Computed edits to a 67-residue minibinder against a superoxide dismutase

The target was a superoxide dismutase from Lentisphaerota; the sequence shown may be one domain of it.

Target sequence: MKKMISAAVCLLLAGSIHLYAHCQIPCGIYNDPLRTSMIYEDLNTIDKSVAAIRKLSGEKTIDYNQLVRWINNKDLHAQKIQTVVSEYFMTQRIVPVKPGEKGYAEYVTQITLLHSLLIDAMKAKQSVDPAITVRMRATLKAFEKAYPPAAIHHEH

Starting binder sequence: DDDEESEAELRRRAAEIRSLLGDDEDALESADAAIAVLLFYFAKGLLTKEEVIEAFVDMYEVYRRAQ

Here is the predicted structure of the unmutated complex.
């Protein structure tokens, strides 16, 4: 029991120290879980905006000021997703791998999933179809599995 | 065999989503694209059956509420 408790505490402390030591200088620049949580939050905001747009559009008297505000909010948060995907993940976190090298298939999968997010965010600006964010959440979850944080942290 | 039963269950749930949309061709096209992507992630092992079911449940509810 004492050895198991000590091992668990050491693993938790080592995990915390490892993350802290890796992230204080180079990892202080990179926080992958924060970035994916920002994307999920943007998707939630898009959902609320889509619901508001659809509700307002169906009313007898259309409040055009609120409708435009919700449309702008939807588009802003879709743009925020595109910014995080392109400028953080695709540019700074995903390192290109050449064909035939180890990790090429994983790299292609990661880039393909990120590209799908960019295209679907563009479609979210063009539509009030609520299925777009459902598939974007699934794509983001698939990306998280294809791009596990532990594998990336080892390269720091 | 278990994969065949899992895929059959996912296809049944996809049919439930499509049944909400009636003859709305634009909504059906969009739903079918999303269903195809989700089934693809399952077939590639990127998502589990349970994760795809969760996404199908979410899609069903968003379309149900939009009625």
């Amino acid at each position: 029991m004492k050895k198991m408790i000590s091992a668990a505490v050491c693993l938790l402390l080592a995990g915390s120290i490892h993350l802290y030591a890796h992230c204080q200088i180079p990892c202080g620049i990179y926080n992958d879980p924060l970035r994916t949580s920002m994307i999920y939050e943007d998707l939630n905001t898009i959902d609320k905006s889509v619901a508001a747009i659809r509700k307002l559009s169906g009313e007898k008297t259309i409040d055009y000021n609120q409708l435009v505000r919700w449309i702008n909010n939807k588009d802003l948060h879709a743009q925020k997703i595109q910014t995080v995907v392109s400028e953080y993940f695709m540019t700074q976190r995903i390192v290109p791998v050449k064909p035939g090298e180890k990790g090429y298939a994983e790299y292609v999968t990661q880039i393909t999933l990120l590209h799908s997010l960019l295209i679907d965010a563009m479609k979210a600006k063009q539509s009030v179809d609520p299925a777009i964010t459902v598939r974007m959440r699934a794509t983001l979850k698939a990306f998280e599995k294809a791009y596990p944080p532990a594998a990336i942290h080892h390269e720091h | 065999d278990d994969d065949e039963e899992s895929e059959a269950e996912l296809r049944r749930r996809a049919a439930e989503i499509r049944s909400l949309l009636g003859d709305d061709e634009d909504a059906l096209e969009s739903a079918d694209a999303a269903i195809a992507v989700l089934l693809f992630y399952f077939a590639k092992g990127l998502l589990t059956k349970e994760e795809v079911i969760e996404a199908f449940v979410d899609m069903y509810e968003v379309y149900r509420r939009a009625q």

The structures and binding effects described here were all computed, not measured, and only experiments could confirm them.

The first mutant was M59N/A66D, with both replacements on helix 3 of the binder. In the parent sequence, which at this point was the starting binder, M59 lay against V134 of the target, while A66 made only slight contact with target R54. The modelled interaction got much weaker, and the model no longer settled on a dependable placement for the binder. One likely factor is that asparagine is polar and suits the greasy side chain of V134 less well than methionine does. Because the two replacements were made together, the loss cannot be assigned to either one.

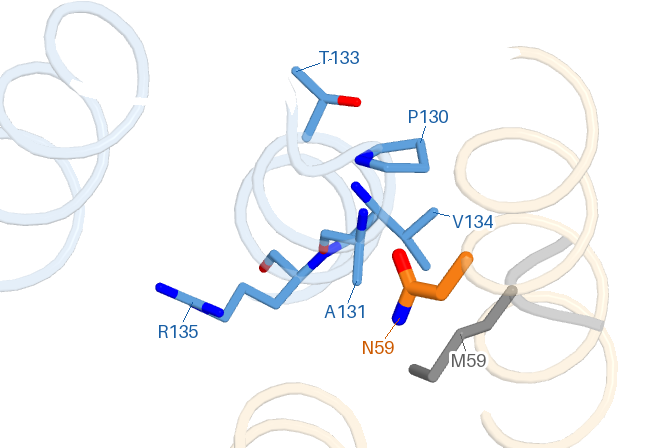
M59N on the binder, laid onto the earlier design's pose, with the old side chain in gray, the new one in orange and target residues P130, A131, T133, V134 and R135 in blue. Throughout, dashed lines are the polar contacts of just the one model drawn; the discussion ignores those that don't recur across predictions.

The next mutant was V62D, one turn further along helix 3 from M59. V62 was a small hydrophobic side chain resting on target P130. This replacement was predicted to weaken binding by a large margin, again without a reliable docked position, so there were no new contacts to read. Aspartate brings a negative charge, and the target's own acidic D47 is close to this spot, so repulsion between like charges probably contributed.

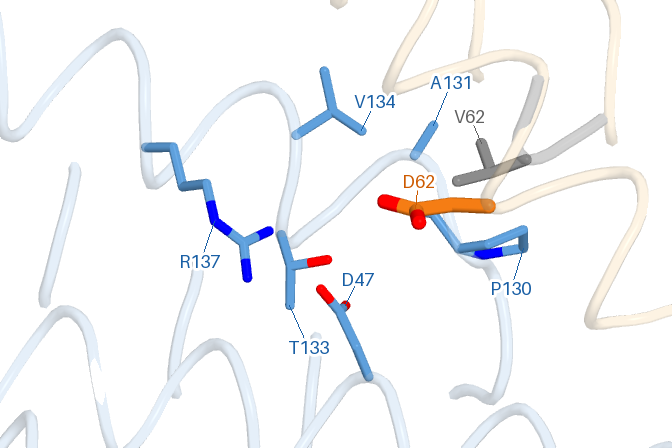
V62D on the binder, laid onto the earlier design's pose, with target residues D47, P130, A131, T133, V134 and R137.

E51Y changed a residue near the start of helix 3. E51 of the binder rested against target K141 and formed a salt bridge with target K145, so its negative charge faced two lysines. The mutant came out far behind the parent sequence in the prediction, and its placement on the target was not resolved. Tyrosine is large and can make polar contacts, but it has no negative charge to offer the lysines, which is the likely reason for the loss.

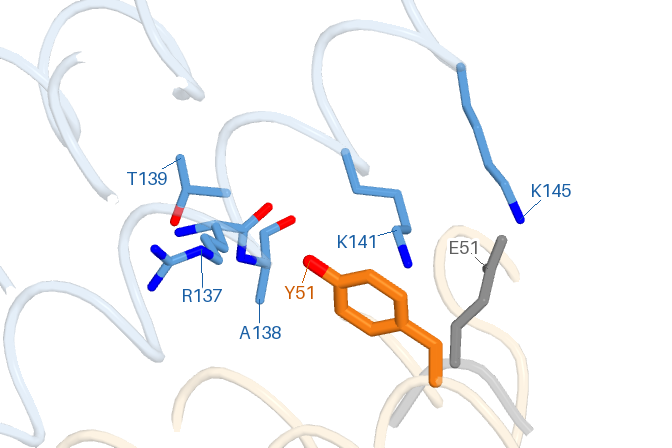
E51Y on the binder, laid onto the earlier design's pose, with target residues R137, A138, T139, K141 and K145.

Y41F removed a single hydroxyl group from helix 2. Y41 was among the best-connected residues of the binder: its side chain lay against L113, A138, T139 and A142 of the target, and it also hydrogen-bonded to T139. For so small a change the predicted loss of binding was large, and no trustworthy pose came back. Phenylalanine keeps the aromatic ring but cannot make the side-chain hydrogen bond, so the missing bond to T139 is the probable cause.

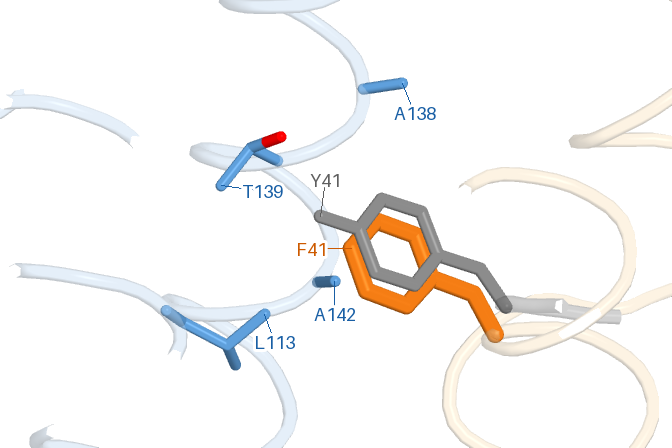
Y41F on the binder, with target residues L113, A138, T139 and A142.

L46F/L47M altered two neighbours in the loop between helices 2 and 3. L46 touched target T109, and L47 lay against A138, K141 and A142. The prediction put this mutant far behind the parent sequence, with no dependable arrangement of the two chains. Both new side chains are hydrophobic, like the old ones, so loss of greasy character does not explain the result. Phenylalanine is bulkier than leucine and may have fitted poorly, but the pair was not separated.

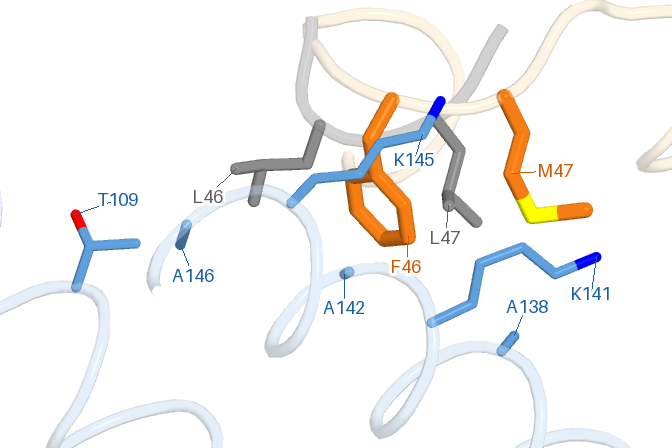
L46F and L47M on the binder, laid onto the earlier design's pose, with target residues T109, A138, K141, A142, K145 and A146.

L46F/E51K kept the same loop replacement but joined it to a charge reversal on helix 3. L46 again began in contact with target T109, and E51 with K141 and K145. The modelled interaction became much weaker, and the docked position was left uncertain. A lysine at position 51 would place a positive charge beside two target lysines, where the parent sequence had an attractive negative one. That is a plausible source of the loss, although L46F may have added to it.

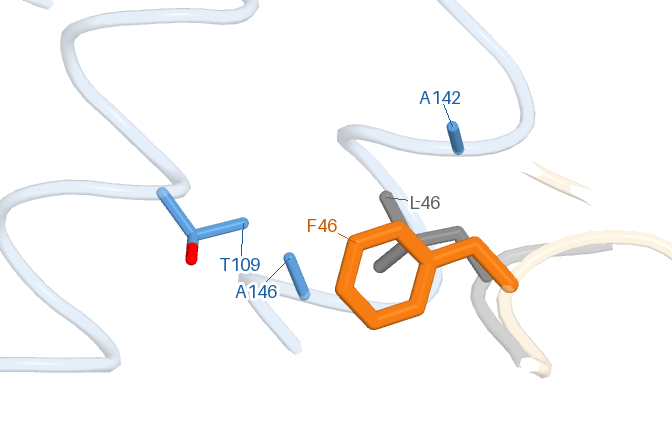
L46F on the binder, laid onto the earlier design's pose, with target residues T109, A142 and A146.

A34R replaced a small residue on helix 2. A34 sat against target R135, close to the target surface. The arginine was predicted to weaken binding severely, and the model could not place the mutant with any certainty. Arginine is much larger than alanine and carries the same positive charge as R135, so crowding, repulsion or both may account for the result.

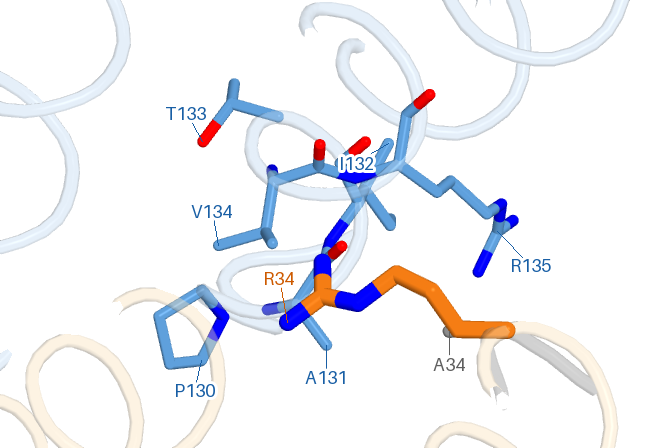
A34R on the binder, laid onto the earlier design's pose, with target residues P130, A131, I132, T133, V134 and R135.

V62K returned to position 62 on helix 3, where the valine rested on target P130. This mutant came out far ahead in the prediction and became the new parent sequence, so K62 was carried forward. K62 still lay against P130 and now formed a salt bridge with target D47. Opposite charges attract, which probably explains the gain, and it fits the earlier failure of aspartate at this position. The lysine also came near the positively charged R137 of the target, an apparent cost that did not outweigh the benefit. Elsewhere, S30 of the binder touched D129 without its former hydrogen bond, and L47 lost its contact with A142.

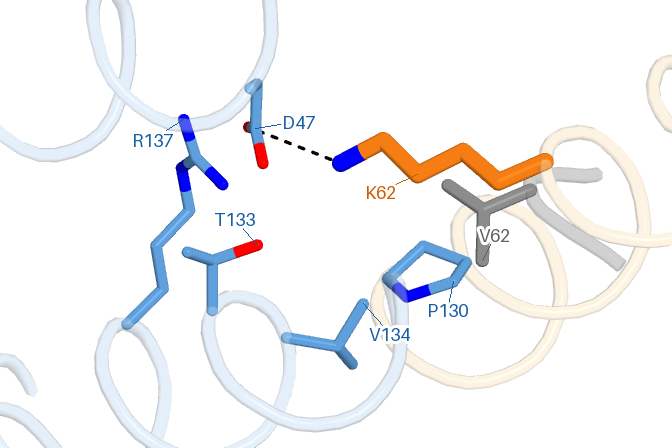
V62K on the binder, with target residues D47, P130, T133, V134 and R137.

Y41F/Y63F removed two hydroxyl groups from the K62 parent sequence, one on helix 2 and one on helix 3. Y41 had its packing contacts and its hydrogen bond to target T139; Y63 hydrogen-bonded to target D129 and lay against D129, P130 and A131. The double replacement was predicted to weaken binding by a wide margin. This time the pose was clear. F41 kept every packing contact and F63 still touched P130 and A131, but both tyrosine hydrogen bonds were gone. New hydrogen bonds from S30 to D129 and from K62 to T133 did not make up the difference. The lost polar contacts are the likely reason, without showing how much each tyrosine contributed.

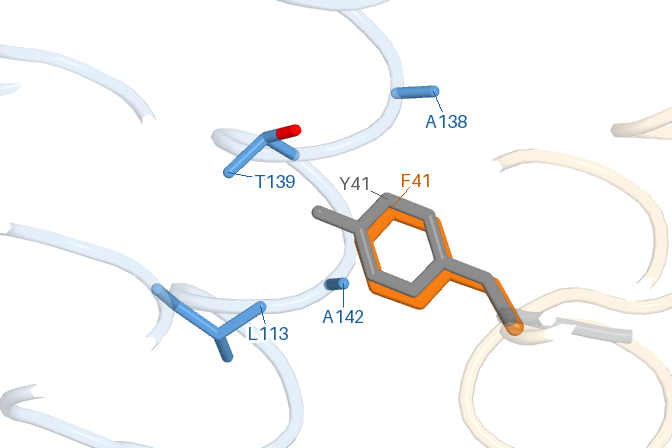
Y41F on the binder, with target residues L113, A138, T139 and A142.

Y41E/L46I combined a charge on helix 2 with a subtle change of shape in the loop. Y41 had the same contacts as before, while L46 now lay against target A142 and its backbone hydrogen-bonded to target K145. The mutant fell far behind the parent sequence in the prediction, and its binding position could not be determined. Glutamate lacks the aromatic ring and puts a charge among largely nonpolar neighbours, so it is the more likely culprit, though L46I was not tested alone.

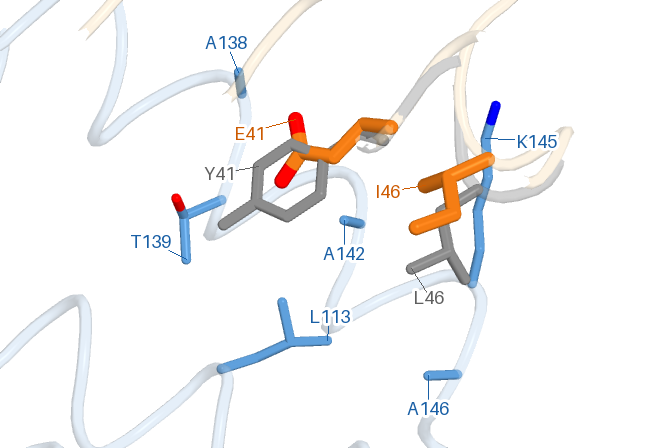
Y41E and L46I on the binder, laid onto the earlier design's pose, with target residues L113, A138, T139, A142, K145 and A146.

E51I placed a purely hydrophobic side chain where E51 had met target K141 and K145. Binding was again predicted to be much weaker. Here the binder moved to a shifted pose in which I51 lay against Y104 and V108 of the target. S30, A34 and M59 lost contacts with D129, R135 and A131 respectively. Isoleucine cannot form a salt bridge with a lysine, and the loss of that attraction may be why the original arrangement was not kept.

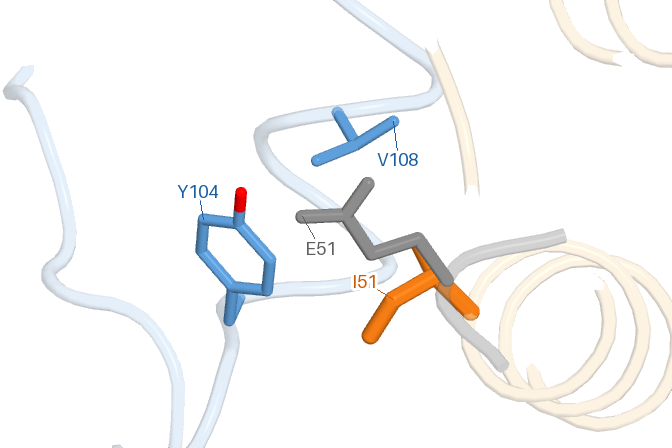
E51I on the binder, with the old binder laid onto the new pose and target residues Y104 and V108.

Y63R changed the helix 3 tyrosine that hydrogen-bonded to target D129 and lay against D129, P130 and A131. In the prediction the mutant finished far behind, even though R63 formed a salt bridge with D129. The contacts with P130 and A131 were missing, and S30, A34 and M59 each lost a contact as well. The new charge pair apparently did not compensate for the tyrosine's broader contact with the nonpolar residues beside D129.

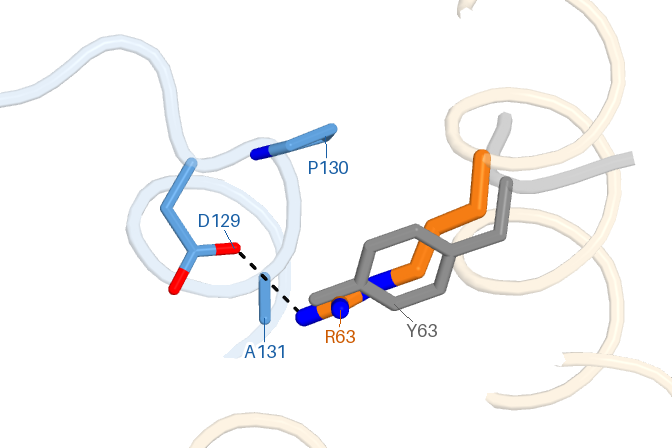
Y63R on the binder, with target residues D129, P130 and A131.

M59N/A66V brought back asparagine at position 59, now with a hydrophobic partner at position 66. M59 lay against target A131 and V134, and A66 still only grazed R54. The modelled interaction weakened greatly, with no settled pose. Asparagine has now failed beside two different partners, which is consistent with a polar side chain being unwelcome next to A131 and V134. Still, neither mutant tested M59N by itself.

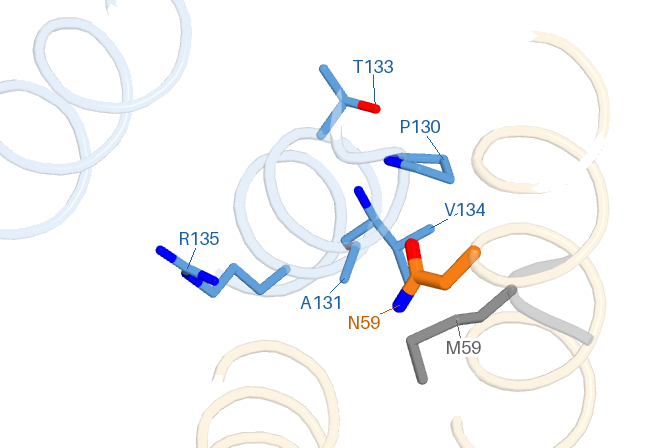
M59N on the binder, laid onto the earlier design's pose, with target residues P130, A131, T133, V134 and R135.

Y41H kept a ring at position 41 of helix 2, but a smaller and more polar one. The tyrosine had touched L113, A138, T139 and A142 and hydrogen-bonded to T139. Histidine was predicted to weaken binding, a plain loss rather than a drastic one. H41 retained the hydrogen bond to T139 and the contacts with A138 and A142, but no longer packed against L113 or T139. Reduced nonpolar contact is the probable reason. S30 gained a hydrogen bond to D129 and V37 a contact with R135, neither of which rescued the mutant.

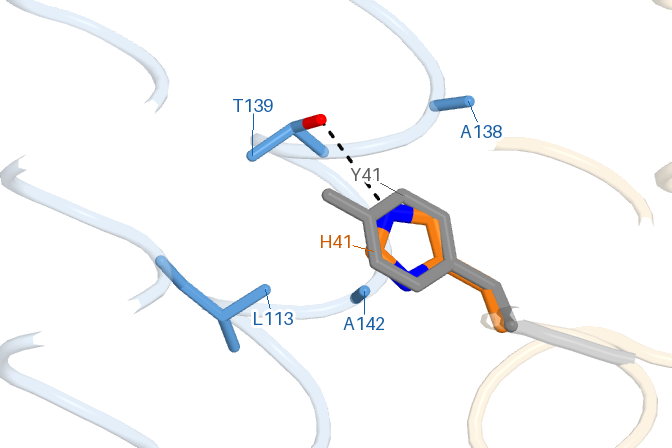
Y41H on the binder, with target residues L113, A138, T139 and A142.

A27G/L47Q made one replacement on helix 2 and one in the loop. A27 was at the edge of the interface, with slight contact to target D129, whereas L47 lay against A138 and K141. The pair came out far behind in the prediction, and the model gave no firm placement. Glutamine is more polar than leucine and so a poorer partner for A138, while glycine tends to loosen a helix. Either effect could have mattered, and the result does not distinguish them.

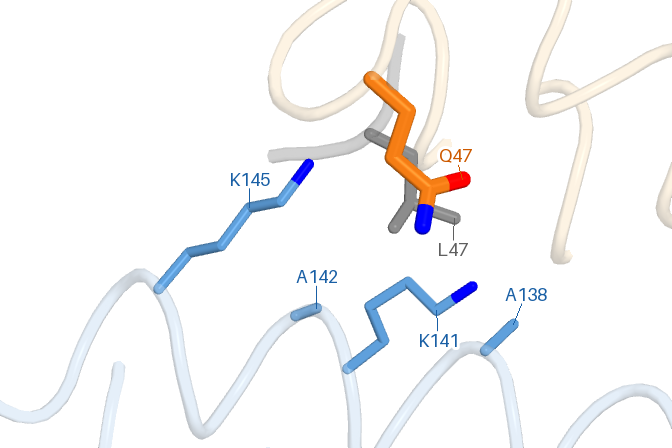
L47Q on the binder, laid onto the earlier design's pose, with target residues A138, K141, A142 and K145.

E51F put another uncharged aromatic residue at the head of helix 3, in place of the glutamate that contacted K141 and bridged to K145. Predicted binding dropped sharply, and the docked arrangement was unresolved. As with tyrosine, lysine and isoleucine at this position, the replacement removed the negative charge facing the target's lysines, which remains the simplest explanation.

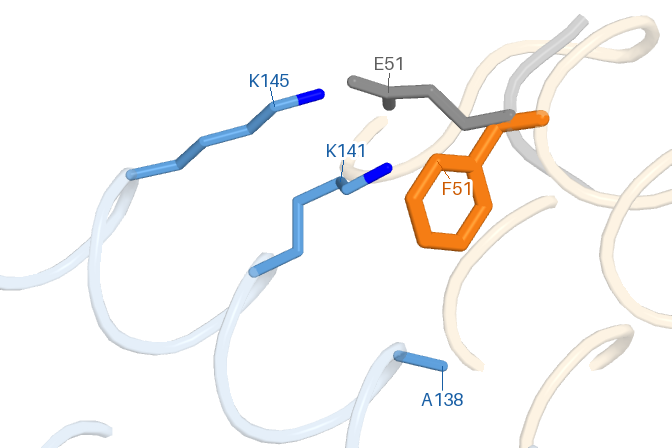
E51F on the binder, laid onto the earlier design's pose, with target residues A138, K141 and K145.

A55L/M59L changed two helix 3 residues, one turn apart. A55 was small and only just reached target V134; M59 lay against A131 and V134. The pair was predicted to strengthen binding, a clear gain though not a dramatic one, and both leucines were carried forward with K62 into the new parent sequence. L55 now packed against V134, R137 and A138, while L59 kept the contacts of the methionine. The larger hydrophobic side chain at 55 probably helped by covering more of the target, but the two replacements were not tested separately. S30 also regained its hydrogen bond to D129, and L38 reached R135.

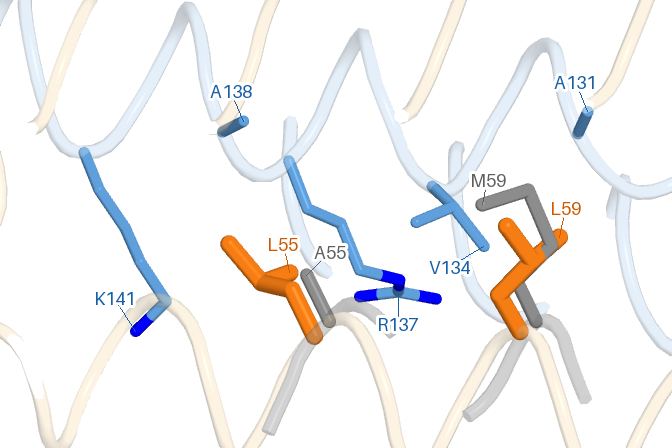
A55L and M59L on the binder, with target residues A131, V134, R137, A138 and K141.

E29R/Y41L changed two helix 2 residues of the new parent sequence. E29 had no steady contact with the target, while Y41 still had its four packing partners and its hydrogen bond to T139. The modelled interaction became much weaker. R29 also found no steady contact. L41 touched only A138 and A142, and the hydrogen bond to T139 disappeared, as did the one between Y63 and D129. Leucine is hydrophobic but has neither ring nor hydroxyl, so Y41L is the likelier source of the loss, although E29R was not ruled out.

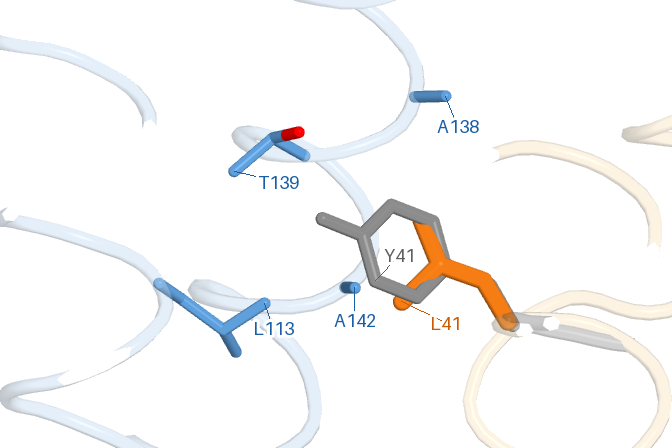
Y41L on the binder, with target residues L113, A138, T139 and A142.

The parent sequence therefore stayed as it was, and it was the best design overall. It differed from the starting binder by V62K, A55L and M59L, and its predicted binding was far stronger.

Best binder sequence: DDDEESEAELRRRAAEIRSLLGDDEDALESADAAIAVLLFYFAKGLLTKEEVIELFVDLYEKYRRAQ

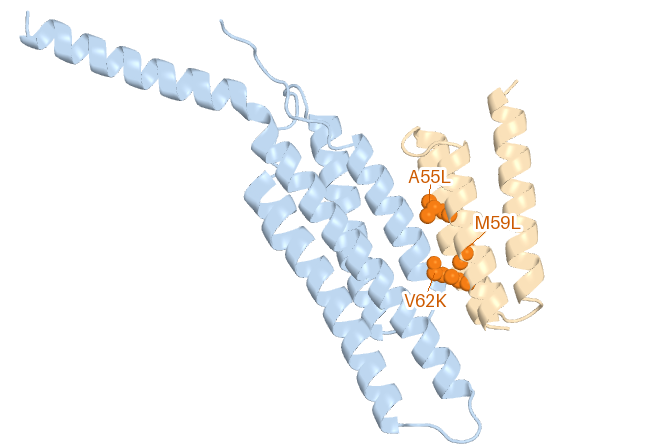
The whole final complex, with the target in pale blue, the binder in pale orange and the side chains that differ from the start shown as orange spheres.

Taken together, the predictions favor a binder that matches a mostly nonpolar helical surface on this target while answering the charges around it. Position 41 calls for tyrosine: phenylalanine, histidine and leucine each kept part of its contact, yet every mutant carrying a change there lost ground. Position 51 calls for a negative charge facing K141 and K145, since no uncharged or positive replacement held up. Position 62 favors lysine, which can pair with D47 and still rest on P130; aspartate there is to be avoided.

Along helix 3, the predictions favor hydrophobic side chains at 55 and 59 against A131, V134 and A138, with leucine at both positions in the best design, though their separate shares are unknown. Asparagine at 59 is best avoided, with the caution that it was always tested alongside another change. Tyrosine is favored at 63, where arginine's salt bridge to D129 was not enough; phenylalanine there was tried only together with Y41F. Position 34 should stay small, as arginine beside R135 was costly. In the loop, leucine at 46 and 47 remains the safer choice, but every change there was made in a pair, so that advice is tentative.